The starting design was an antibody Fv set against the thioredoxin domain of Plasmodium falciparum thioredoxin 2. Nothing was tested at the bench: all structures and effects on binding are a model's predictions.

Target: LRMFKKVPRLQQNGSNIINGVNMKNTVIVLYFFAKWCQACTMQSTEMDKLQKYYGKRIYLLKVDLDKNESLARKFSVKSLPTIILLKNKTMLARKDHFVSSNDLIALIKKHL

Starting design: VH: QVQLQESGPGLVKPSETLSLTCTVSGFSGEPLVIHWVRQAPGKGLEWLGVIDDEGDTSYNTPFTSRLTISVDTSKNQFSLKLSSVTAADTAVYYCARQFFGAFDHWGQGTLVTVSS VL: EIVLTQSPDFQSVTPKEKVTITCRASQSVGAYLHWYQQKPDQSPKLLIKHASVLVSGIPSRFSGSGSGTDFTLTINSLEAEDAATYYCQQGHSLPWTFGQGTKLEIK

Here is the predicted structure of the unmutated complex.
């Protein structure tokens, strides 16, 4: 992934407010998964740990690929699991494979 | 609504090169991974090869010496060239888009006949 | 190369009956097994992806099951428009491969 690639907008799901949360200055974690993805079972456990660690300091969006193919295509999701960190419409990081909660915790700390 | 359209000559002489183009439209700028599949008359589907969004290719083993797949990303046009054709290469040729290992969109197919 | 073997090659079926088509892979493909319908002079159409996920717009009488090496396509209460050839395809390991096809006719 090139470091200058433009981040797609989330406007297909409404405004910059998702689930009643203003996304300005919030670290958003997009987690793409599918029920048929074996590595996603392990990744979902790590995402639960991540959410527990940060609480309201992050916004975790679990995106089922089979129900959100358009969004997955807009973010160029080609493998699962895929985790994308966003803040103020800027992509902070992208992981196209399994990643531990500890690694995600360290990565997010750099942007809080 | 993604659309794929194959084009090229329907008749090719033996020993010459079969050349086809797949033009992709109706997508929102997402990366395209395009496969070529053929079907001889009355026969099953045969996978030929793939080109990914970075231009990397993989070809089915019987075709590695004769097949070239390429892309012009500025036009979203994918090309197939199969050299040294024989009557055994007579088939309907399809291009298809992959999404996570499945072919979710197919072109309508184009028949190529190899004959003197 | 992963060989996919379908069964049966051909089946003549009375409308409203349940039809089962199997696909056996020579080695595990996990859930990366997909089913297509092809009518004469038409392109294949994706019916079921990842063994069991029904594609949007496909009638609910179609279903898929299995994982690893043994997979099944089921048509529950066959209709006349279901006469076609059905193919399985694995997207797990290159080169990707198709089964030999199962032709269904309605009697």
């Amino acid at each position: 992934l090139r470091m200058f690639k433009k981040v797609p907008r989330l406007q297909q799901n409404g405004s910059n407010i998702i689930n009643g949360v203003n996304m300005k200055n919030t670290v958003i974690v997009l987690y793409f998964f599918a029920k048929w993805c074996q590595a996603c079972t392990m990744q979902s456990t790590e995402m639960d740990k991540l959410q527990k660690y940060y609480g309201k300091r992050i916004y975790l969006l679990k995106v089922d690929l089979d129900k959100n193919e358009s969004l997955a295509r807009k973010f160029s999701v080609k493998s699962l699991p895929t985790i994308i960190l966003l803040k103020n419409k800027t992509m902070l990081a992208r992981k196209d494979h399994f990643v531990s909660s500890n690694d995600l915790i360290a990565l997010i700390k750099k942007h809080l | 609504q993604v659309q794929l359209q194959e084009s090229g000559p329907g008749l090719v002489k033996p020993s010459e090169t079969l050349s086809l183009t797949c033009t992709v439209s109706g997508f929102s700028g997402e990366p395209l991974v395009i496969h070529w599949v053929r079907q001889a008359p009355g026969k099953g589907l045969e996978w030929l090869g793939v080109i990914d969004d970075e231009g990397d290719t993989s070809y089915n083993t019987p075709f590695t010496s004769r097949l070239t797949i390429s892309v012009d990303t500025s036009k979203n046009q994918f090309s197939l060239k199969l050299s040294s054709v024989t009557a055994a290469d007579t088939a309907v040729y399809y291009c298809a888009r992959q999404f996570f290992g499945a072919f979710d969109h197919w072109g309508q197919g184009t028949l190529v006949t190899v004959s003197s | 190369e992963i060989v996919l073997t379908q069964s049966p090659d051909f089946q003549s079926v009375t409308p409203k009956e349940k039809v089962t088509i199997t696909c056996r892979a020579s080695q595990s493909v996990g859930a990366y097994l997909h089913w297509y319908q092809q009518k004469p002079d038409q392109s294949p159409k994706l019916l079921i992806k990842h063994a069991s996920v029904l594609v949007s717009g496909i009638p609910s009488r179609f279903s898929g099951s299995g994982s690893g090496t043994d997979f099944t396509l089921t048509i529950n209460s066959l209709e006349a428009e279901d006469a076609a050839t059905y193919y399985c395809q694995q997207g797990h390991s290159l080169p990707w491969t198709f089964g030999q096809g199962t032709k269904l006719e309605i009697k």

Numbering runs sequentially along each chain and follows no antibody scheme. In CDR-H3, heavy-chain Phe99 and Phe100 lay against a target helix, the loop after it and nearby Trp36. Around them, salt bridges joined heavy-chain Asp53 to target Lys78, heavy-chain Asp104 to target Arg73, and light-chain Lys49 to target Asp66 and Glu69. Each mutant was made from, and compared with, the best design so far, called the working design.

## Mutant 1

Heavy-chain p.Pro31Leu replaced a CDR-H1 proline that rested on target Ser76. Predicted affinity was essentially unchanged, and proline stayed. Leucine reached target Lys78 as well as Ser76, and heavy-chain Glu30 gained a salt bridge to target Arg73, without evident net benefit.

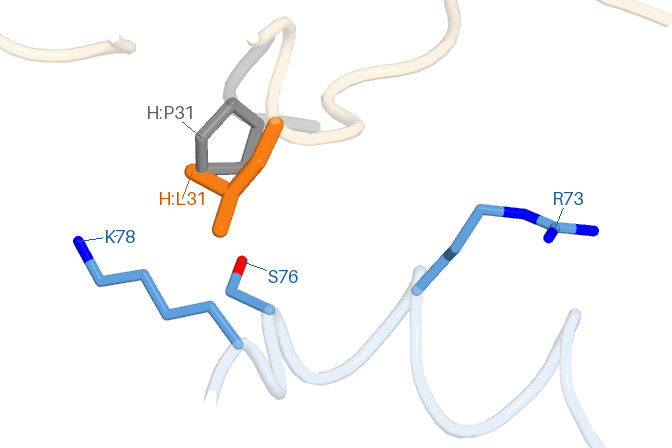
Heavy-chain p.Pro31Leu, with the old side chain gray, the new one orange, and target Arg73, Ser76 and Lys78 blue. These views use one predicted model apiece and draw its polar contacts as dashes; only those that persist from model to model count as bonds in the text.

## Mutant 2

Heavy-chain p.Thr57Lys put a positive charge at a CDR-H2 position with no steady target contact. By the model, this mutant was far less likely to bind, and it was dropped. No reliable pose emerged, so contacts could not explain the loss.

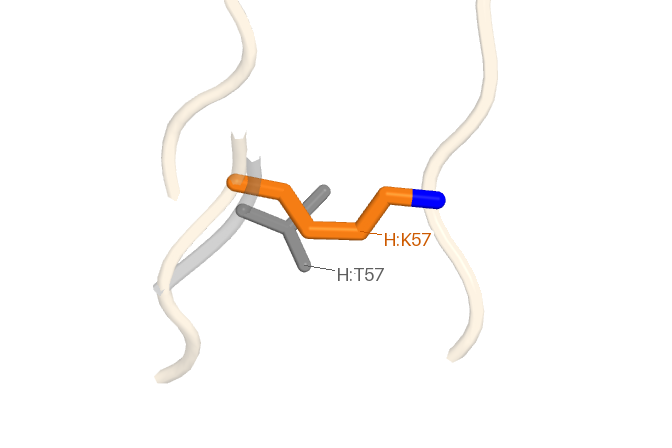
Heavy-chain p.Thr57Lys, with the old binder overlaid on the new pose and no target residue close enough to draw.

## Mutant 3

Heavy-chain p.Asp104Glu lengthened the CDR-H3 acid paired with target Arg73. Predicted affinity was lower, so aspartate stayed. Glutamate kept the salt bridge but came close to target Glu69, and that repulsion may have outweighed new contacts near the target's N-terminus.

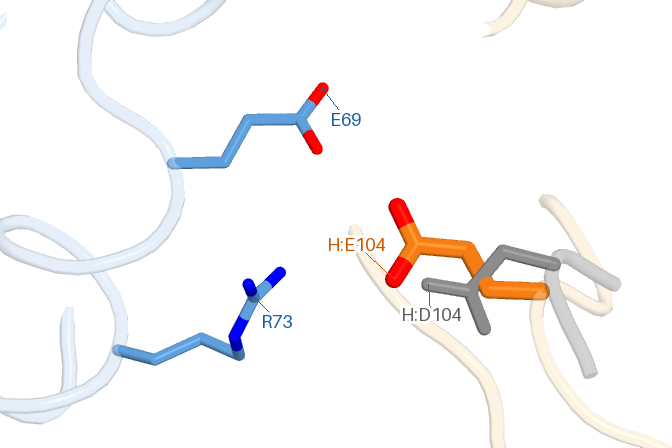
Heavy-chain p.Asp104Glu beside target Glu69 and Arg73.

## Mutant 4

Heavy-chain p.Phe100Leu removed the ring that touched target Trp36, Leu65 and Val77 through Leu80. The model found binding about equally likely, and phenylalanine was retained. Leucine lost Trp36 and Leu80, while heavy-chain Asp53 gained a hydrogen bond to target Ser76 and heavy-chain Phe99 reached target Ala72, perhaps compensating.

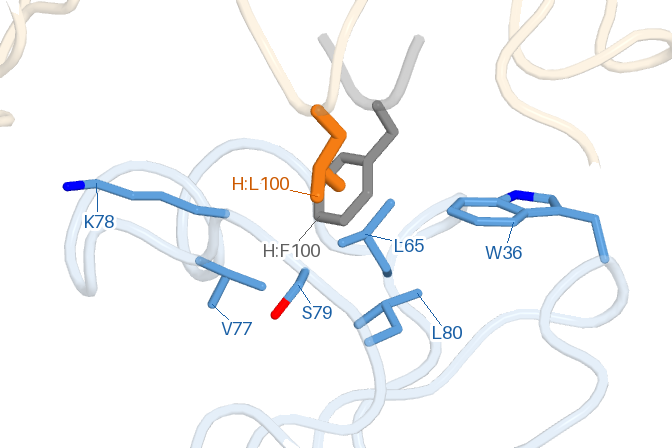
Heavy-chain p.Phe100Leu among target Trp36, Leu65 and Val77 through Leu80.

## Mutant 5

Light-chain p.Lys49Tyr replaced the framework lysine bridging target Asp66 and Glu69. The change was expected to reduce affinity sharply and was discarded. The model could not place the binder with confidence, plausibly because a neutral ring cannot offset two acids as lysine can.

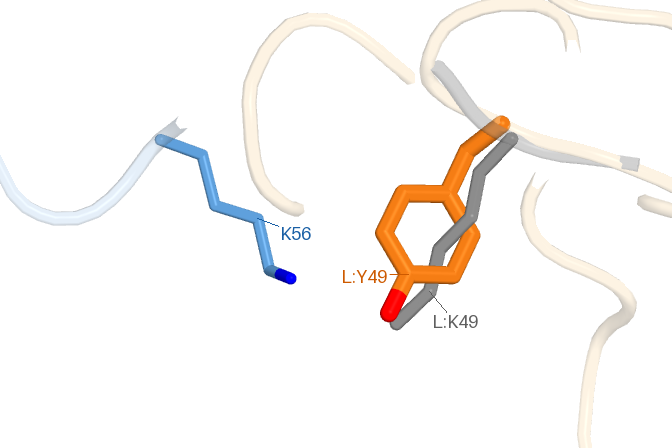
Light-chain p.Lys49Tyr near target Lys56, with the old binder overlaid on the new pose.

## Mutant 6

Heavy-chain p.Phe99Tyr came with light-chain p.Ala31Asn. The phenylalanine had lain against target Leu65, Glu69 and Arg73, while the CDR-L1 alanine grazed target Trp36. Predicted affinity was far lower, and neither change was kept. The pose was uncertain, and this mutant alone could not separate the two effects.

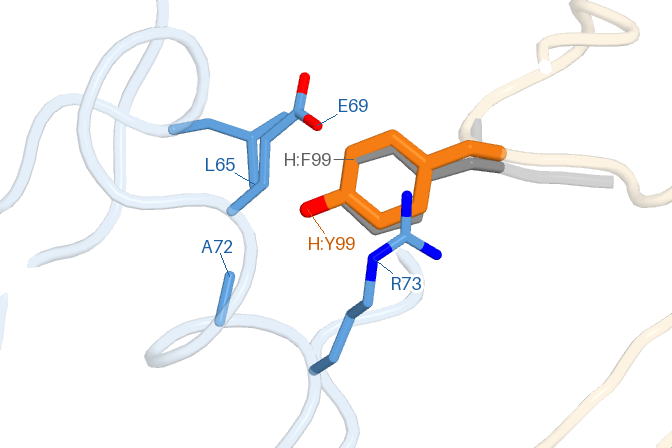
Heavy-chain p.Phe99Tyr with target Leu65, Glu69, Ala72 and Arg73.

## Mutant 7

Heavy-chain p.Phe99Tyr alone added a hydroxyl to the ring facing target Leu65, Glu69 and Arg73. The model judged this mutant less likely to bind, and it was set aside. Again there was no dependable pose, though burying a hydroxyl without a partner could explain the cost. The milder loss suggested that light-chain Asn31 had added to the previous one.

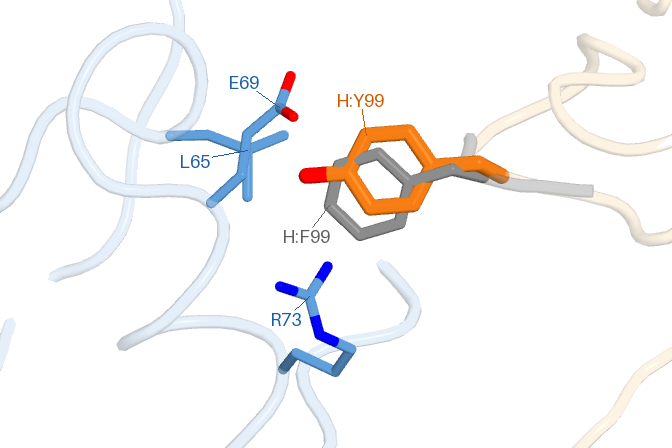
Heavy-chain p.Phe99Tyr with target Leu65, Glu69 and Arg73.

## Mutant 8

Heavy-chain p.Phe99Tyr, at the same helix contact, was paired with heavy-chain p.Ala102Lys, where alanine had no steady partner. Predicted affinity was higher, and both changes entered the working design.

Lys102 formed a salt bridge with target Glu69, although heavy-chain Asp104 also sat near that acid now. Tyr99 kept the ring's packing and hydrogen-bonded to the backbone of target Val77. Since tyrosine alone had been unfavorable, lysine may have held the loop where the hydroxyl could find a partner. Lysine alone was never tried.

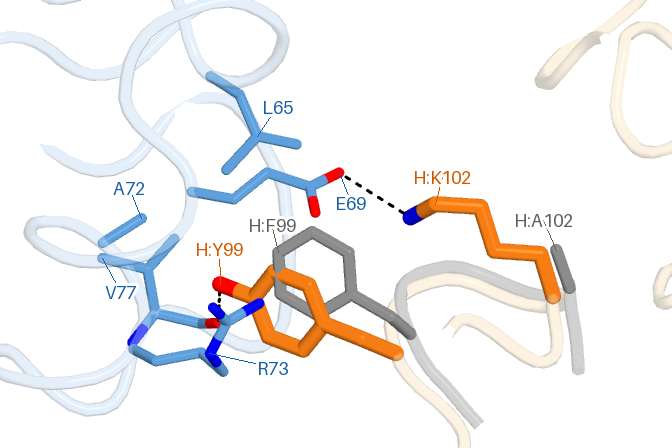
Heavy-chain p.Phe99Tyr and p.Ala102Lys with target Leu65, Glu69, Ala72, Arg73 and Val77.

## Mutant 9

Light-chain p.Leu94Asp put an acid in place of a CDR-L3 leucine that made no lasting target contact. The change was expected to enhance affinity and was carried forward. Aspartate made no lasting contact either, so the interface offered no explanation; a polar residue may simply have suited this loop.

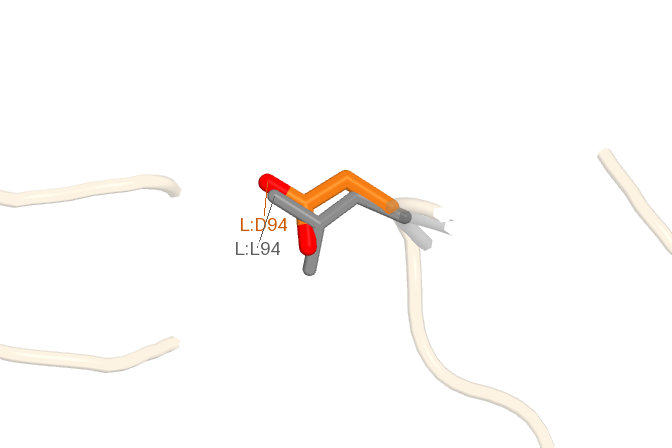
Light-chain p.Leu94Asp, with no target residue near enough to show.

## Mutant 10

Light-chain p.Pro95Leu altered the next residue, also without a steady target contact. Predicted affinity came out lower, and proline stayed. Leucine found no partner, light-chain Lys49 lost its packing against target Asp66, and CDR-H1 picked up target Arg2. Proline often shapes CDR-L3 here, so its removal may have shifted the fit indirectly.

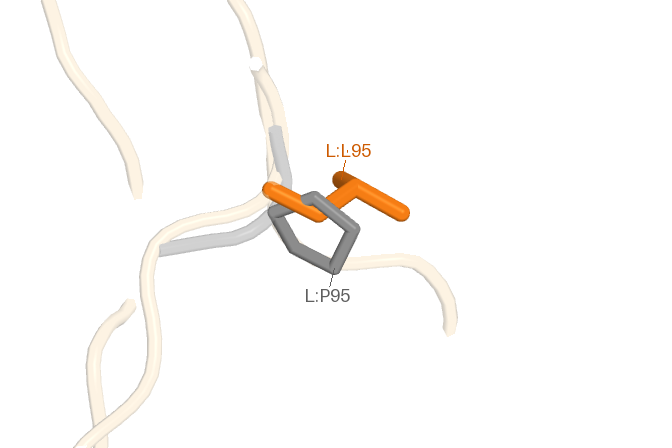
Light-chain p.Pro95Leu, with the old binder overlaid on the new pose and no target residue within drawing range.

## Mutant 11

Heavy-chain p.Glu54Tyr and p.Phe100Gln were made together. The glutamate had only brushed target Lys78, whereas the phenylalanine spanned target Trp36, Leu65 and Val77 through Leu80. Binding became much less likely by the model, and both were dropped. No trustworthy pose remained. A polar amide on that largely hydrophobic patch was a plausible cause, but neither change was isolated.

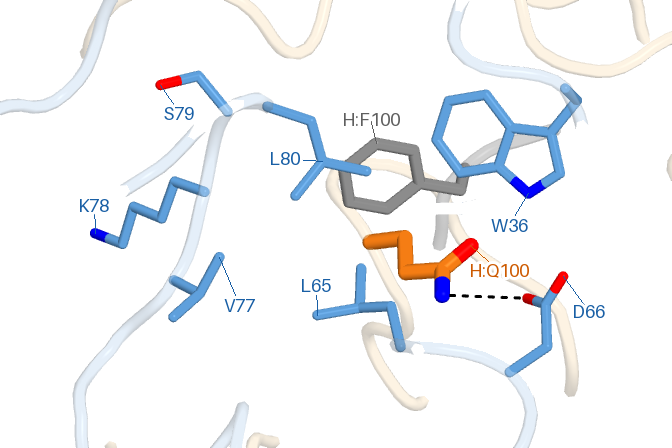
Heavy-chain p.Phe100Gln with target Trp36, Leu65, Asp66 and Val77 through Leu80.

## Mutant 12

Heavy-chain p.Gln98Glu and light-chain p.Asp94Thr changed two residues without steady target contacts. The pair gave higher predicted affinity and joined the working design. In effect, a negative charge moved from CDR-L3 to CDR-H3. Neither new residue steadily touched the target, so the gain went unexplained and could not be assigned to either.

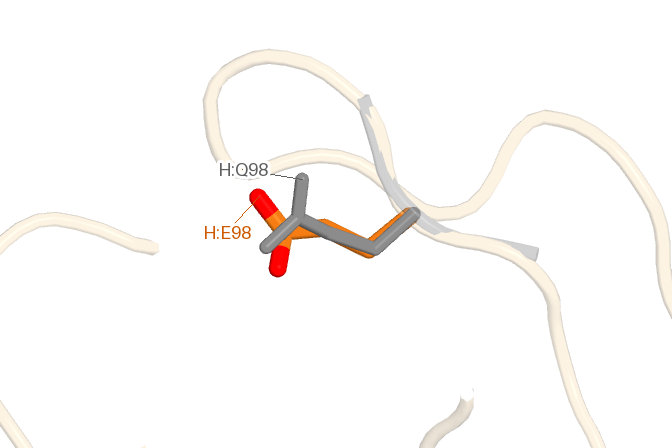
Heavy-chain p.Gln98Glu, with no target residue close enough to draw.

## Mutant 13

Heavy-chain p.Pro31Leu came up again, with the proline now just skimming target Arg73 and Ser76. This time it was expected to enhance affinity, and it was kept. Leu31 lay against target Arg73 and Lys78 and made a backbone-to-backbone hydrogen bond with Arg73, while heavy-chain Glu30 reached target Lys74. The intervening changes had probably positioned CDR-H1 to use a substitution that was earlier neutral.

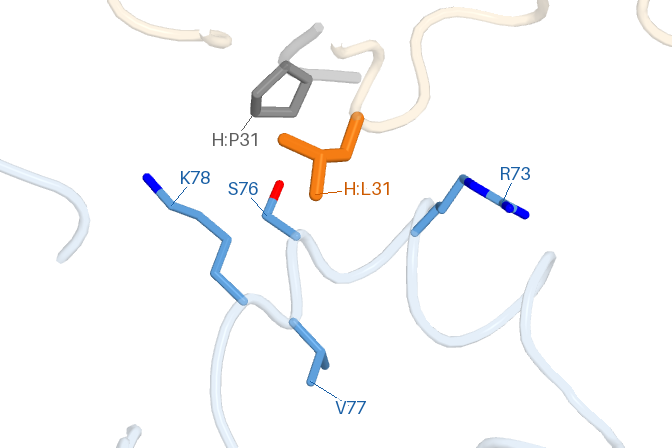
Heavy-chain p.Pro31Leu beside target Arg73, Ser76, Val77 and Lys78.

## Mutant 14

Heavy-chain p.Leu31Ile accompanied light-chain p.Ala31Asn. The leucine had contacted target Arg73 and Lys78, and the alanine had lightly touched target Trp36. Predicted affinity was lower, and the working design stood.

Isoleucine sat on target Ser76 and Lys78 without the backbone bond to Arg73, and asparagine leaned on Trp36. Light-chain Lys49 traded its hydrogen bond to the backbone of target Asp66 for a salt bridge. Isoleucine's branching near the backbone may have disturbed CDR-H1, though asparagine could also have contributed.

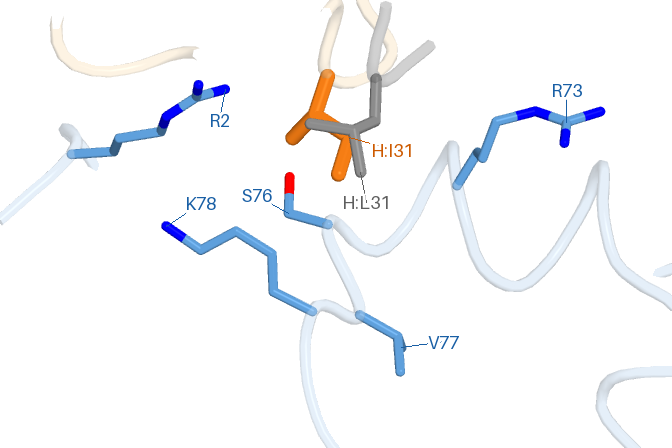
Heavy-chain p.Leu31Ile with target Arg2, Arg73, Ser76, Val77 and Lys78.

## Mutant 15

Heavy-chain p.Glu54Ile removed a CDR-H2 acid that by now formed a salt bridge with target Lys78. Predicted affinity hardly moved, and glutamate stayed. Isoleucine had no steady target contact, and light-chain Lys49 lost its packing against target Asp66. The bridge may have been dispensable because heavy-chain Asp53 also paired with Lys78.

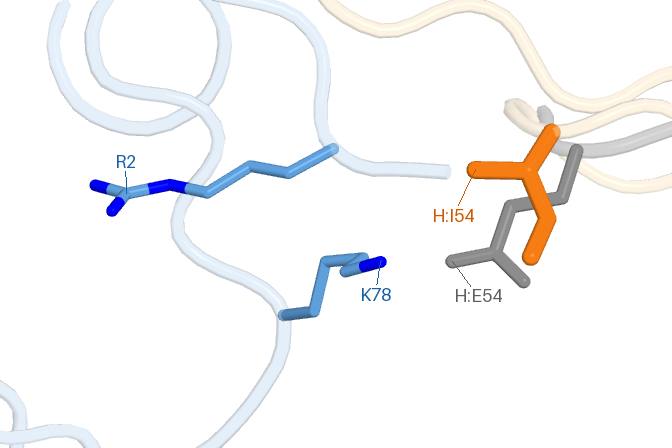
Heavy-chain p.Glu54Ile near target Arg2 and Lys78.

## Mutant 16

Heavy-chain p.Glu30Gln and p.Phe100Thr changed, respectively, the residue lying on target Arg73 and Lys74 and the ring covering target Trp36, Leu65 and Val77 through Leu80. Together they were expected to reduce affinity greatly and were rejected. The model settled on no convincing pose. Small, polar threonine probably covered that patch poorly, although its effect could not be separated from the lost charge.

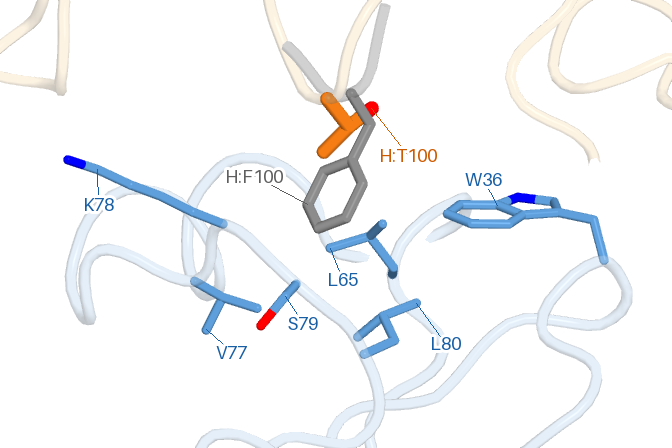
Heavy-chain p.Phe100Thr among target Trp36, Leu65 and Val77 through Leu80.

## Mutant 17

Heavy-chain p.Glu30Trp put a bulky ring where glutamate met target Arg73 and Lys74. Predicted affinity was slightly lower, so glutamate remained. Tryptophan touched target Lys6, Pro8 and Lys74, and the heavy-chain framework reached target Leu1. However, heavy-chain Leu31 lost its backbone bond to target Arg73 and light-chain Lys49 its packing against target Asp66, which may have outweighed the additions.

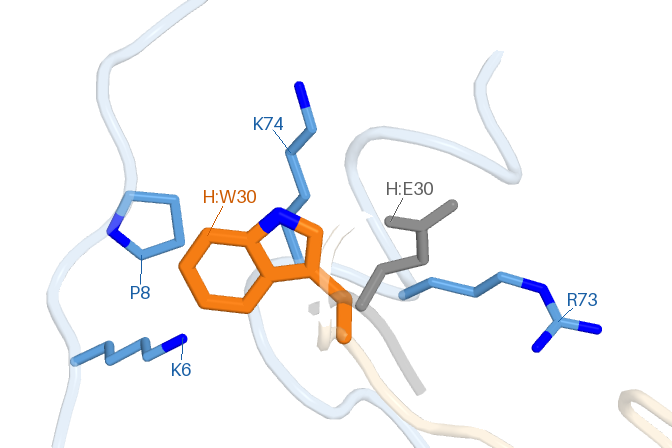
Heavy-chain p.Glu30Trp with target Lys6, Pro8, Arg73 and Lys74.

## The final design

Mutant 13 was the best overall, with a confidently modelled interface and far higher predicted affinity than the start. It carried heavy-chain p.Pro31Leu, p.Gln98Glu, p.Phe99Tyr and p.Ala102Lys, plus light-chain p.Leu94Thr, reached by way of aspartate.

Final design: VH: QVQLQESGPGLVKPSETLSLTCTVSGFSGELLVIHWVRQAPGKGLEWLGVIDDEGDTSYNTPFTSRLTISVDTSKNQFSLKLSSVTAADTAVYYCAREYFGKFDHWGQGTLVTVSS VL: EIVLTQSPDFQSVTPKEKVTITCRASQSVGAYLHWYQQKPDQSPKLLIKHASVLVSGIPSRFSGSGSGTDFTLTINSLEAEDAATYYCQQGHSTPWTFGQGTKLEIK

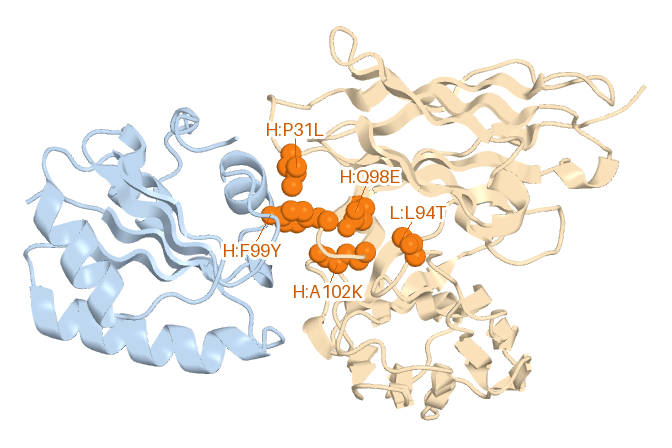
The final complex, with the target pale blue, the binder pale orange and side chains that differ from the start as orange spheres.

Against this target, the predictions favored a hydrophobic center edged with complementary charges. Heavy-chain position 100 suited phenylalanine or leucine against target Leu65 and the Val77 loop. Heavy-chain Tyr99 was favored in company with Lys102, which joined light-chain Lys49 at target Glu69. On the target's basic side, the preferred arrangement had heavy-chain Asp104 at Arg73, an acid from CDR-H2 at Lys78 and, once the other changes were present, heavy-chain Leu31 against both.

The predictions argued against tyrosine at light-chain 49 and leucine at light-chain 95, and against heavy-chain Lys57, Glu104 and, mildly, Trp30. Polar residues at heavy-chain 100, isoleucine at heavy-chain 31 and asparagine at light-chain 31 also looked best avoided, although each appeared only alongside another change.